Designing a minibinder for a bacterial 3-sulfinopropanoyl-CoA desulfinase

The target is a bacterial 3-sulfinopropanoyl-CoA desulfinase.

Target sequence: MLGGLELGRINVAARGAGIAEGALKMAVDYAQERETFGQPISQHQAVQLKLANMATRVEASKLLVGSAANKFDSGERCDMEAGMAKYFASEAGVFCSQEAMRIFGGYSYSTEYEIERFYRDAMLMCIGEGTNELQQLIIAKQLLERNKG

Starting minibinder: MVKRLRIGDYRVQILKEDDGDIDALVRPVDSDEITFALEYNAETGEYTVYFPDASDDELIEELKEVFRELLQ

The two are predicted to dock like this:
């Protein structure tokens, strides 16, 4: 079937974006429940900046996955867009799970907060359907080809 | 193997890999936005839902039946 590699990359990207969103949700919930210095840690600017960076990457990942999936469905060439989605969303999964672990601090290893599993799963998304370095090379090749003419 | 379905107001793209892994990406028929994704891992036999807050339990169970048919 034409486009099987691109759809596989889009699917890995969707998993990465989902992991990123799951990590963000856990971090937001925890930050609003955990108190230090008489207030929820969500009131500390350092935590707020981490949550903002995570949320931005989640949204960007979802948009890239949706855009790539739409191009695949329309029959348009989508190898660059699938590569962008896979590369960005898998990295977002790693980034968001790492930031969530930092927000949890010592509680990041609790089985109640499955964030370590999210991190391990996100790392697998970076490897699957070609490494992120391969995606970067695919993106660059298509970028250069599309700008020659 | 690529399969496309329309289930209610959703369009579903399914990819079955040679190793038996299956992924479904679920989007509204009139939007590019991801609603949720469902993964079947052939090595473990486990299902994973991505974006679970936007998911629909009845649709998930219907997709699992589709996955089971593809595995046979």
């Amino acid at each position: 079937m034409l486009g099987g590699l691109e759809l596989g990359r889009i699917n890995v990207a969707a998993r990465g974006a989902g992991i990123a969103e799951g990590a963000l949700k856990m971090a937001v919930d925890y930050a609003q429940e955990r108190e230090t210095f008489g207030q929820p840690i969500s009131q500390h600017q350092a935590v707020q900046l981490k949550l903002a960076n995570m949320a931005t990457r989640v949204e960007a990942s979802k948009l890239l996955v949706g855009s790539a999936a739409n191009k695949f469905d329309s029959g348009e060439r989508c190898d660059m867009e699938a590569g962008m989605a896979k590369y960005f969303a898998s990295e977002a999964g790693v980034f968001c799970s790492q930031e969530a672990m930092r927000i949890f601090g010592g509680y990041s290893y609790s089985t109640e907060y499955e964030i370590e599993r999210f991190y391990r799963d996100a790392m697998l998304m970076c490897i699957g359907e070609g490494t992120n370095e391969l995606q970067q090379l695919i993106i660059a090749k298509q970028l250069l080809e599309r700008n020659k003419g | 193997m690529v399969k496309r379905l329309r289930i209610g107001d959703y369009r579903v793209q399914i990819l079955k890999e040679d190793d038996g892994d299956i992924d479904a990406l679920v989007r509204p028929v009139d939007s590019d936005e991801i609603t949720f994704a469902l993964e079947y891992n052939a090595e473990t036999g486990e299902y994973t839902v991505y974006f679970p807050d936007a998911s629909d339990d009845e649709l998930i169970e219907e997709l699992k039946e589709v996955f089971r048919e593809l595995l046979q």

All structures and binding effects described here are computed, and none is measured.

1. What does the loop replacement I34P do to the starting design? It is predicted to be beneficial. Like isoleucine, Pro34 rests against target Lys62 and Val65, but its ring also restricts the backbone, which may steady the loop. Binder Arg11 gains a hydrogen bond to target Asn70, and Pro52 meets target Glu21 and Gly22, while binder Tyr50 and Asp53 leave target Gly18 and Lys25, respectively. This mutant becomes the parent.

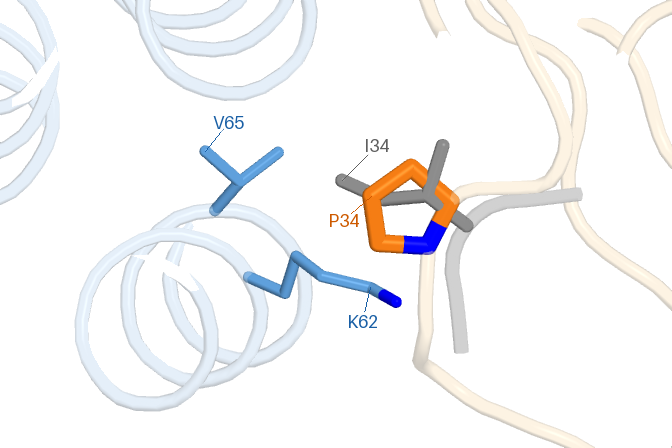
I34P beside target Lys62 and Val65, with the old side chain gray, the new one orange and target residues blue. In every panel, a dashed line is a polar contact in that particular model; the text counts only contacts that most of the models share.

2. How does D23S, in the binder's third strand, fare? Predicted binding is much weaker. Asp23 touches target Asn11 and forms a salt bridge with target Arg15. Serine stays against Asn11 and hydrogen-bonds to it, but has no charge to offer Arg15. In this parent, the exchange appears to be a poor one.

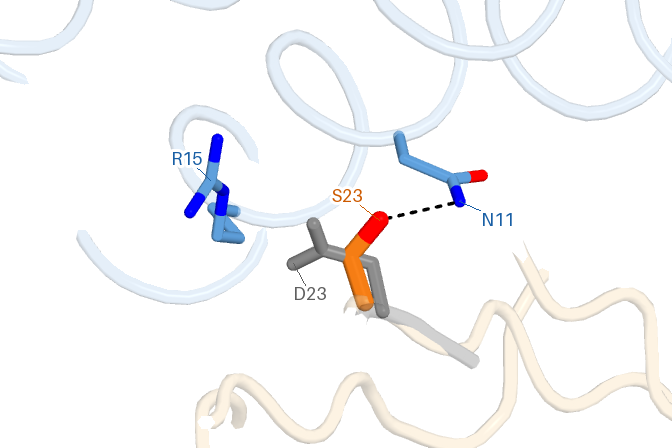
D23S with target Asn11 and Arg15.

3. What happens when R4M, in the first strand, accompanies the loop replacement D53E? The pair is predicted to be strongly deleterious, and the mutant cannot be placed reliably on the target. In the parent, Arg4 lies against target Phe72 and pairs with target Asp73, while Asp53 only grazes target Lys25. Methionine's lack of charge is a plausible cause, though the two effects cannot be separated.

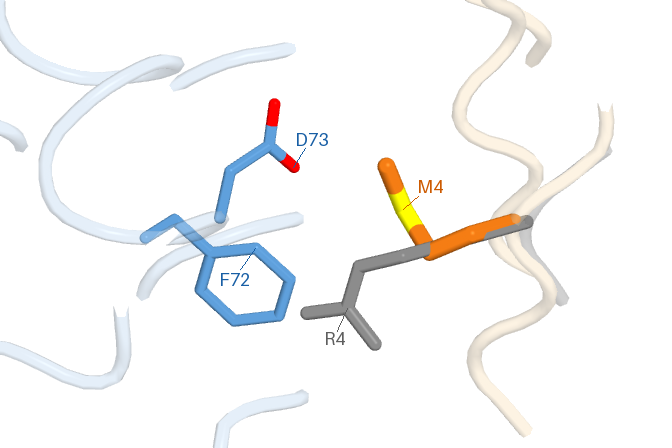
R4M near target Phe72 and Asp73, with the mutant laid onto the parent's pose.

4. What is the effect of D32S, in a binder loop? The mutant comes out behind in the prediction. Asp32 sits against target Gly66 and Asn70 and hydrogen-bonds to the latter. Serine keeps only the Gly66 contact, probably because it is too short to span both helix positions.

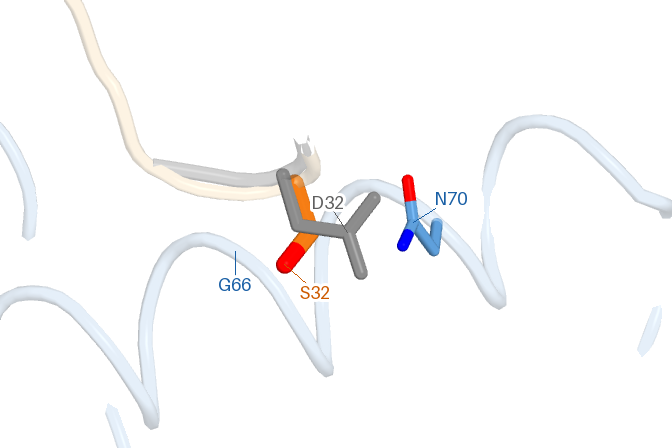
D32S with target Gly66 and Asn70.

5. How does the binder respond to P34W in the loop and A37V in the fourth strand? Together they are predicted to be very harmful, leaving the binding position uncertain. The parent's Pro34 fits against target Lys62 and Val65, and its Ala37 just brushes target Ala14. Both replacements add bulk and may crowd the target's helices, but neither can be blamed individually.

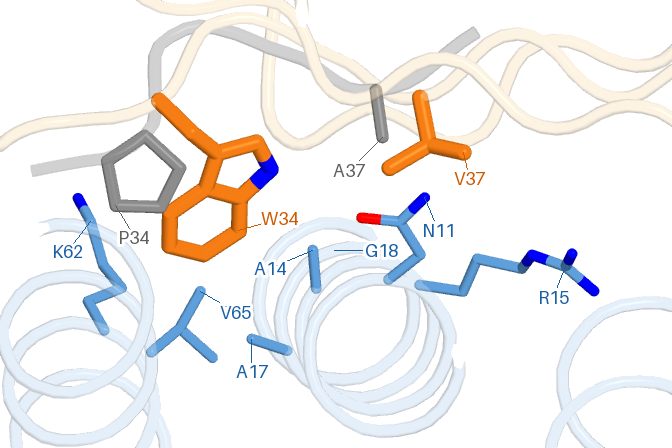
P34W and A37V with target residues including Ala14, Lys62 and Val65.

6. And A37L on its own? It is predicted to be deleterious. Leucine reaches target Asn11 and Ala14, where alanine makes almost no contact. Meanwhile, binder Pro52 loses target Glu21 and Lys25, and binder Asp53 regains its salt bridge to Lys25. The larger side chain may shift how the binder sits, so more local contact need not improve the whole interface.

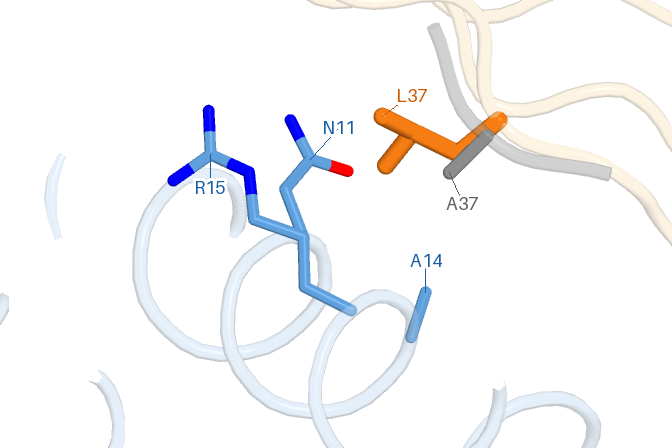
A37L with target Asn11, Ala14 and Arg15.

7. What follows from R27A, in the third strand? The mutant falls far behind in the prediction, with no dependable placement. The parent's Arg27 does three jobs: it lies along target Ala69, hydrogen-bonds to Asn70 and forms a salt bridge with Asp73. Alanine has neither the reach nor the charge, which likely explains the loss.

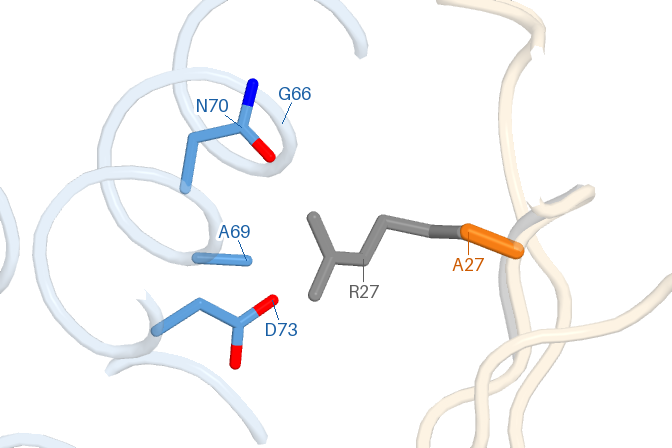
R27A near target Ala69, Asn70 and Asp73, with the mutant laid onto the parent's pose.

8. How do D23S and D32S behave together? Predicted binding is far weaker, and no clear binding arrangement emerges. The mutant removes both the aspartate that pairs with target Arg15 and the one that hydrogen-bonds to target Asn70. Each replacement is unfavorable alone in this parent, and neither appears to compensate for the other.

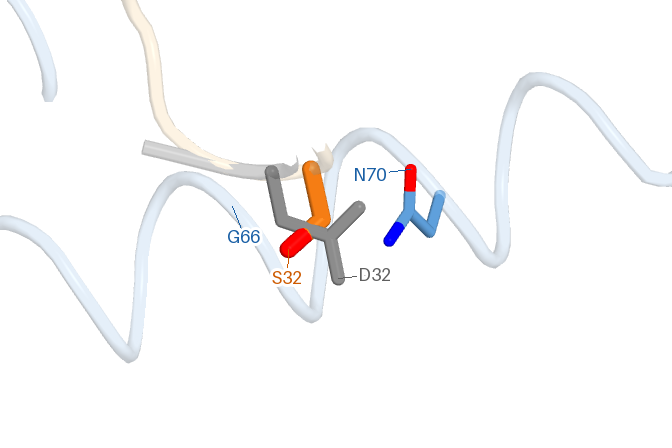
The D32S replacement with target Gly66 and Asn70.

9. What about E17D in the second strand with E39M in the fourth? The combination is predicted to be strongly deleterious. Binder Glu17 sits near the like-charged target Glu129, and the shorter aspartate withdraws from steady contact. Met39 still touches target Arg15 but cannot form glutamate's salt bridge. That loss may outweigh any relief from repulsion, although this mutant does not separate the two.

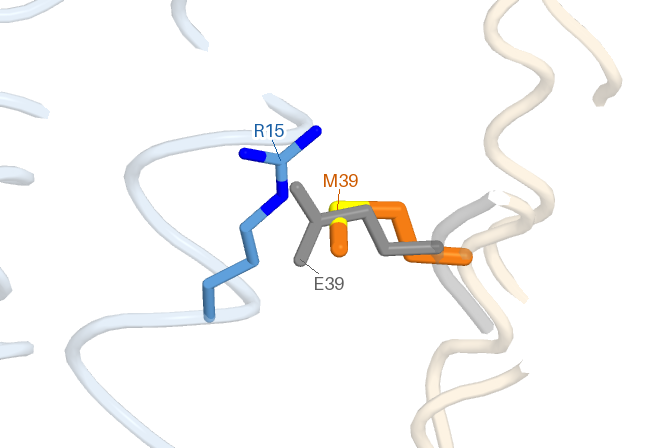
The E39M replacement with target Arg15.

10. Where does R4Q leave the design? It comes out far behind in the prediction. Glutamine hydrogen-bonds to target Asp73, but gives up arginine's salt bridge and its contact with target Phe72. Farther away, binder Pro34 loses target Val65 and Pro52 loses target Glu21 and Gly22, while Tyr50 regains target Gly18. A shorter, neutral side chain seems to anchor the first strand less well.

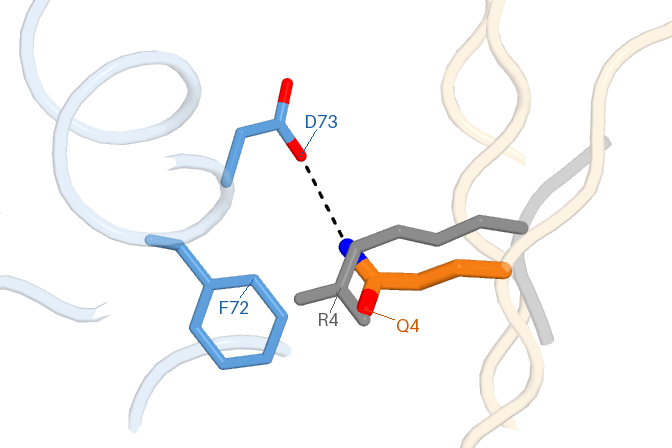
R4Q with target Phe72 and Asp73.

11. What comes of the loop replacement E33F together with E39V? They are predicted to be very harmful, and the modelled complex is unreliable. Phenylalanine removes a negative charge that lies near target Glu59, which might seem useful. Valine, however, removes the partner of target Arg15. Losing that pairing is a reasonable suspect, but the bulky ring could also contribute.

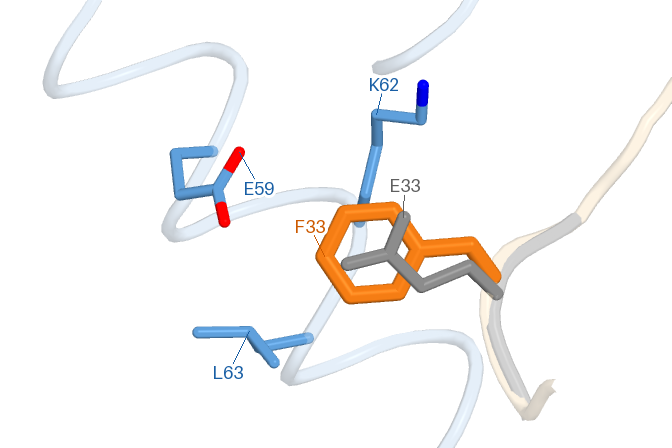
The E33F replacement with target Glu59, Lys62 and Leu63.

12. How does D23E, which keeps the charge, compare with the parent? Predicted binding is much weaker, with no trustworthy position for the binder. Asp23 fits against target Asn11 while pairing with Arg15. Glutamate is one carbon longer and may not fit that space, so charge alone is evidently insufficient.

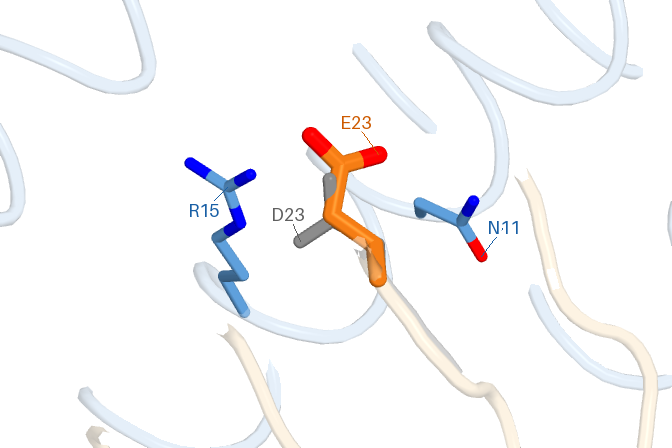
D23E near target Asn11 and Arg15, with the mutant laid onto the parent's pose.

13. What does adding a hydroxyl through the loop replacement F51Y do? It is predicted to be strongly deleterious, and the binder finds no convincing placement. Phe51 nestles among target Ala17, Gly18, Glu21 and Lys62. The small alanine and glycine leave room for a ring against the helix, but an added hydroxyl may clash or be buried without a partner.

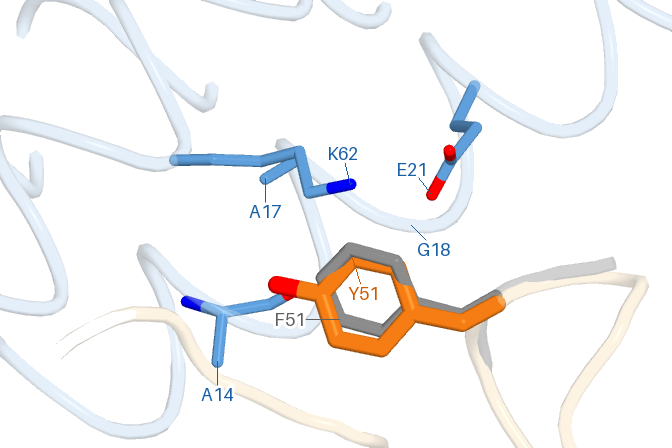
F51Y with target residues including Ala17, Gly18, Glu21 and Lys62.

14. What is the result of E39L alone? The mutant lands far behind in the prediction, and its position on the target is unresolved. Leucine cannot reproduce the salt bridge between Glu39 and target Arg15. Methionine and valine at this position also appear in much poorer mutants, and this single replacement strengthens the inference that the acid matters.

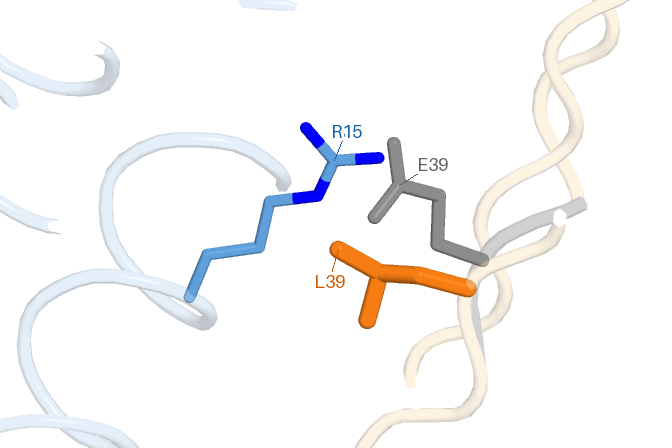
E39L with target Arg15.

15. What happens when Q13N, in the second strand, joins D23S? The pair is predicted to be helpful. Asn13 keeps glutamine's hydrogen bond to target Asp73 and now lies against target Leu7. Ser23 again trades the Arg15 salt bridge for a hydrogen bond to target Asn11, and binder Arg4 gains a hydrogen bond to the backbone of Asp73. Since D23S alone is very unfavorable, Q13N seems to make the difference, perhaps by letting the sheet sit differently, though it is not tested alone. This mutant becomes the parent.

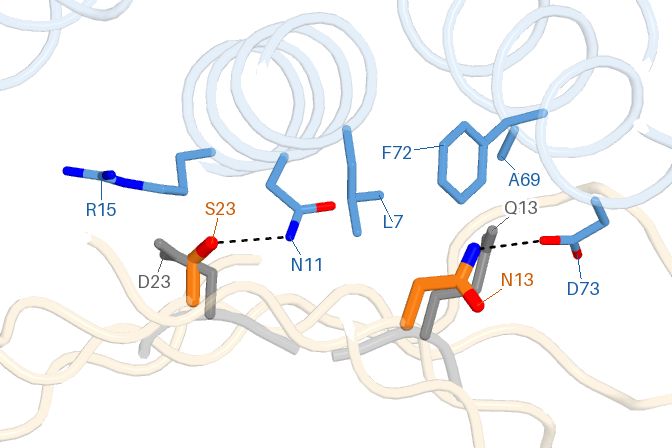
Q13N and D23S with target residues including Leu7, Asn11, Arg15 and Asp73.

16. How does this parent take D32S with A37L? Predicted binding is far weaker. Ser32 loses target Asn70, while Leu37 presses against target Asn11, Ala14 and Arg15. Binder Ser23 loses its close fit against Asn11, Leu25 leaves target Val65, and Glu33 moves from target Lys62 toward Leu63 and the like-charged Glu59. The shifts suggest a disturbed fit, and both replacements are also unfavorable singly in the previous parent.

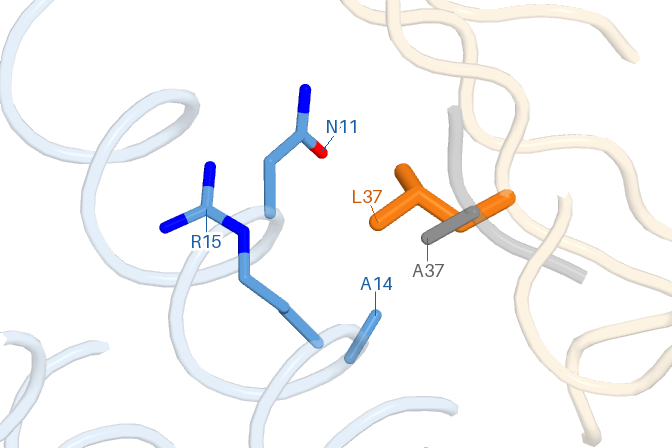
The A37L replacement with target Asn11, Ala14 and Arg15.

17. What if D32S is instead paired with R11K, in the second strand? The prediction puts this mutant far behind, without a credible binding arrangement. The parent's Arg11 forms a salt bridge with target Asp73, and its Asp32 touches target Gly66 and Asn70. Lysine keeps the charge but lacks arginine's broad hydrogen-bonding group. With D32S also present, its own effect remains uncertain.

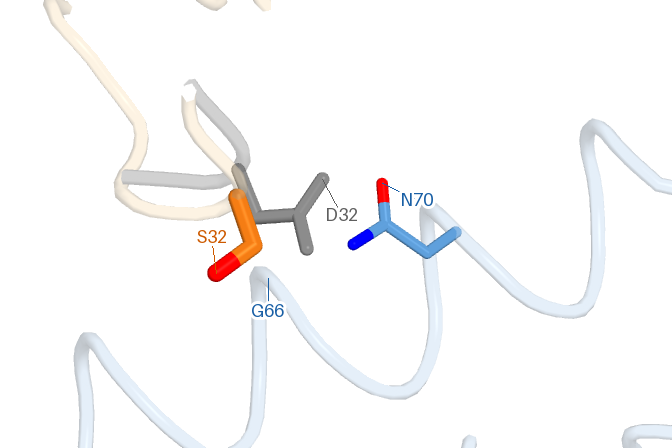
The D32S replacement with target Gly66 and Asn70.

18. How does A37L fare alongside the loop replacement A54S? The pair is predicted to be harmful. Neither residue at position 54 makes lasting contact, while Leu37 again meets target Asn11, Ala14 and Arg15. Binder Pro52 loses target Glu21, Gly22 and Lys25, even as binder Tyr50 and Asp53 recover contacts. The pattern resembles A37L alone, pointing to leucine as the likelier cause.

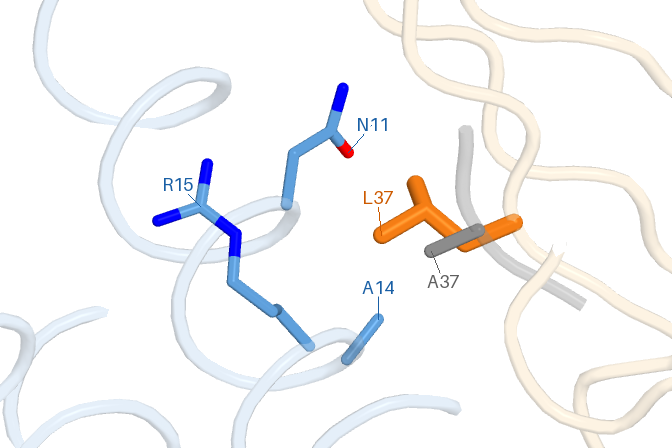
The A37L replacement with target Asn11, Ala14 and Arg15.

19. What do E17S in the second strand and L25F in the third accomplish? They are predicted to be strongly deleterious. Ser17 removes the charge near target Glu129 and makes no steady contact. Binder Leu25 touches target Val65, whereas phenylalanine reaches target Leu7, Ile10, Asn11, Ala14 and Ala69. However, binder Arg11 loses its salt bridge to target Asp73, and binder Glu33 approaches target Glu59. The ring may displace the sheet, though E17S could share responsibility.

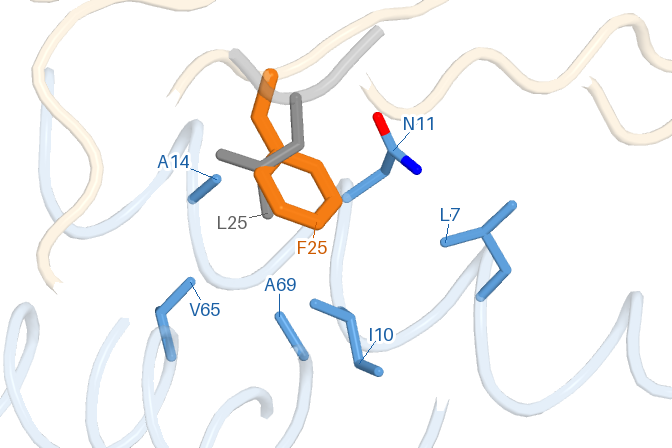
The L25F replacement with target Leu7, Ile10, Asn11, Ala14, Val65 and Ala69.

The best design overall is mutant 15, which carries I34P, Q13N and D23S. Its modelled interface is confident, and it comes out far ahead of the starting design in the prediction.

Final sequence: MVKRLRIGDYRVNILKEDDGDISALVRPVDSDEPTFALEYNAETGEYTVYFPDASDDELIEELKEVFRELLQ

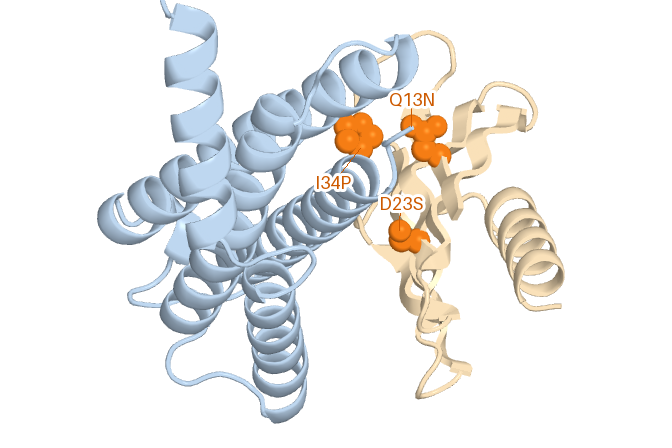
The final complex, with the target pale blue, the binder pale orange and side chains that differ from the start shown as orange spheres.

So what does this target want? The predictions favor a binder sheet laid across its helices, with polar anchors at Asp73 and Arg15. Around target Asp73, they favor arginines at binder positions 4, 11 and 27, with the clearest evidence for 4 and 27, plus a hydrogen-bonding asparagine at 13. Target Arg15 calls for an acid at binder position 39, and target Gly66 and Asn70 suit aspartate at 32. Serine at binder position 23, facing target Asn11, is favored only in the company of Asn13.

Between these anchors, the predictions favor closely fitting nonpolar side chains: proline at binder position 34 against target Lys62 and Val65, phenylalanine at 51 over target Ala17 and Gly18, and a small alanine at 37. The better designs also keep binder Pro52 against target Glu21 and Gly22.

They disfavor hydrophobic replacements for Glu39, shortening Arg4, Arg27 or Asp32, and enlarging positions 23, 37 or 51. Extra bulk at 25 and 34 is suspect too, though it is tested only in pairs. Neither adding contacts nor removing a nearby like charge guarantees stronger predicted binding when the rest of the interface is disturbed.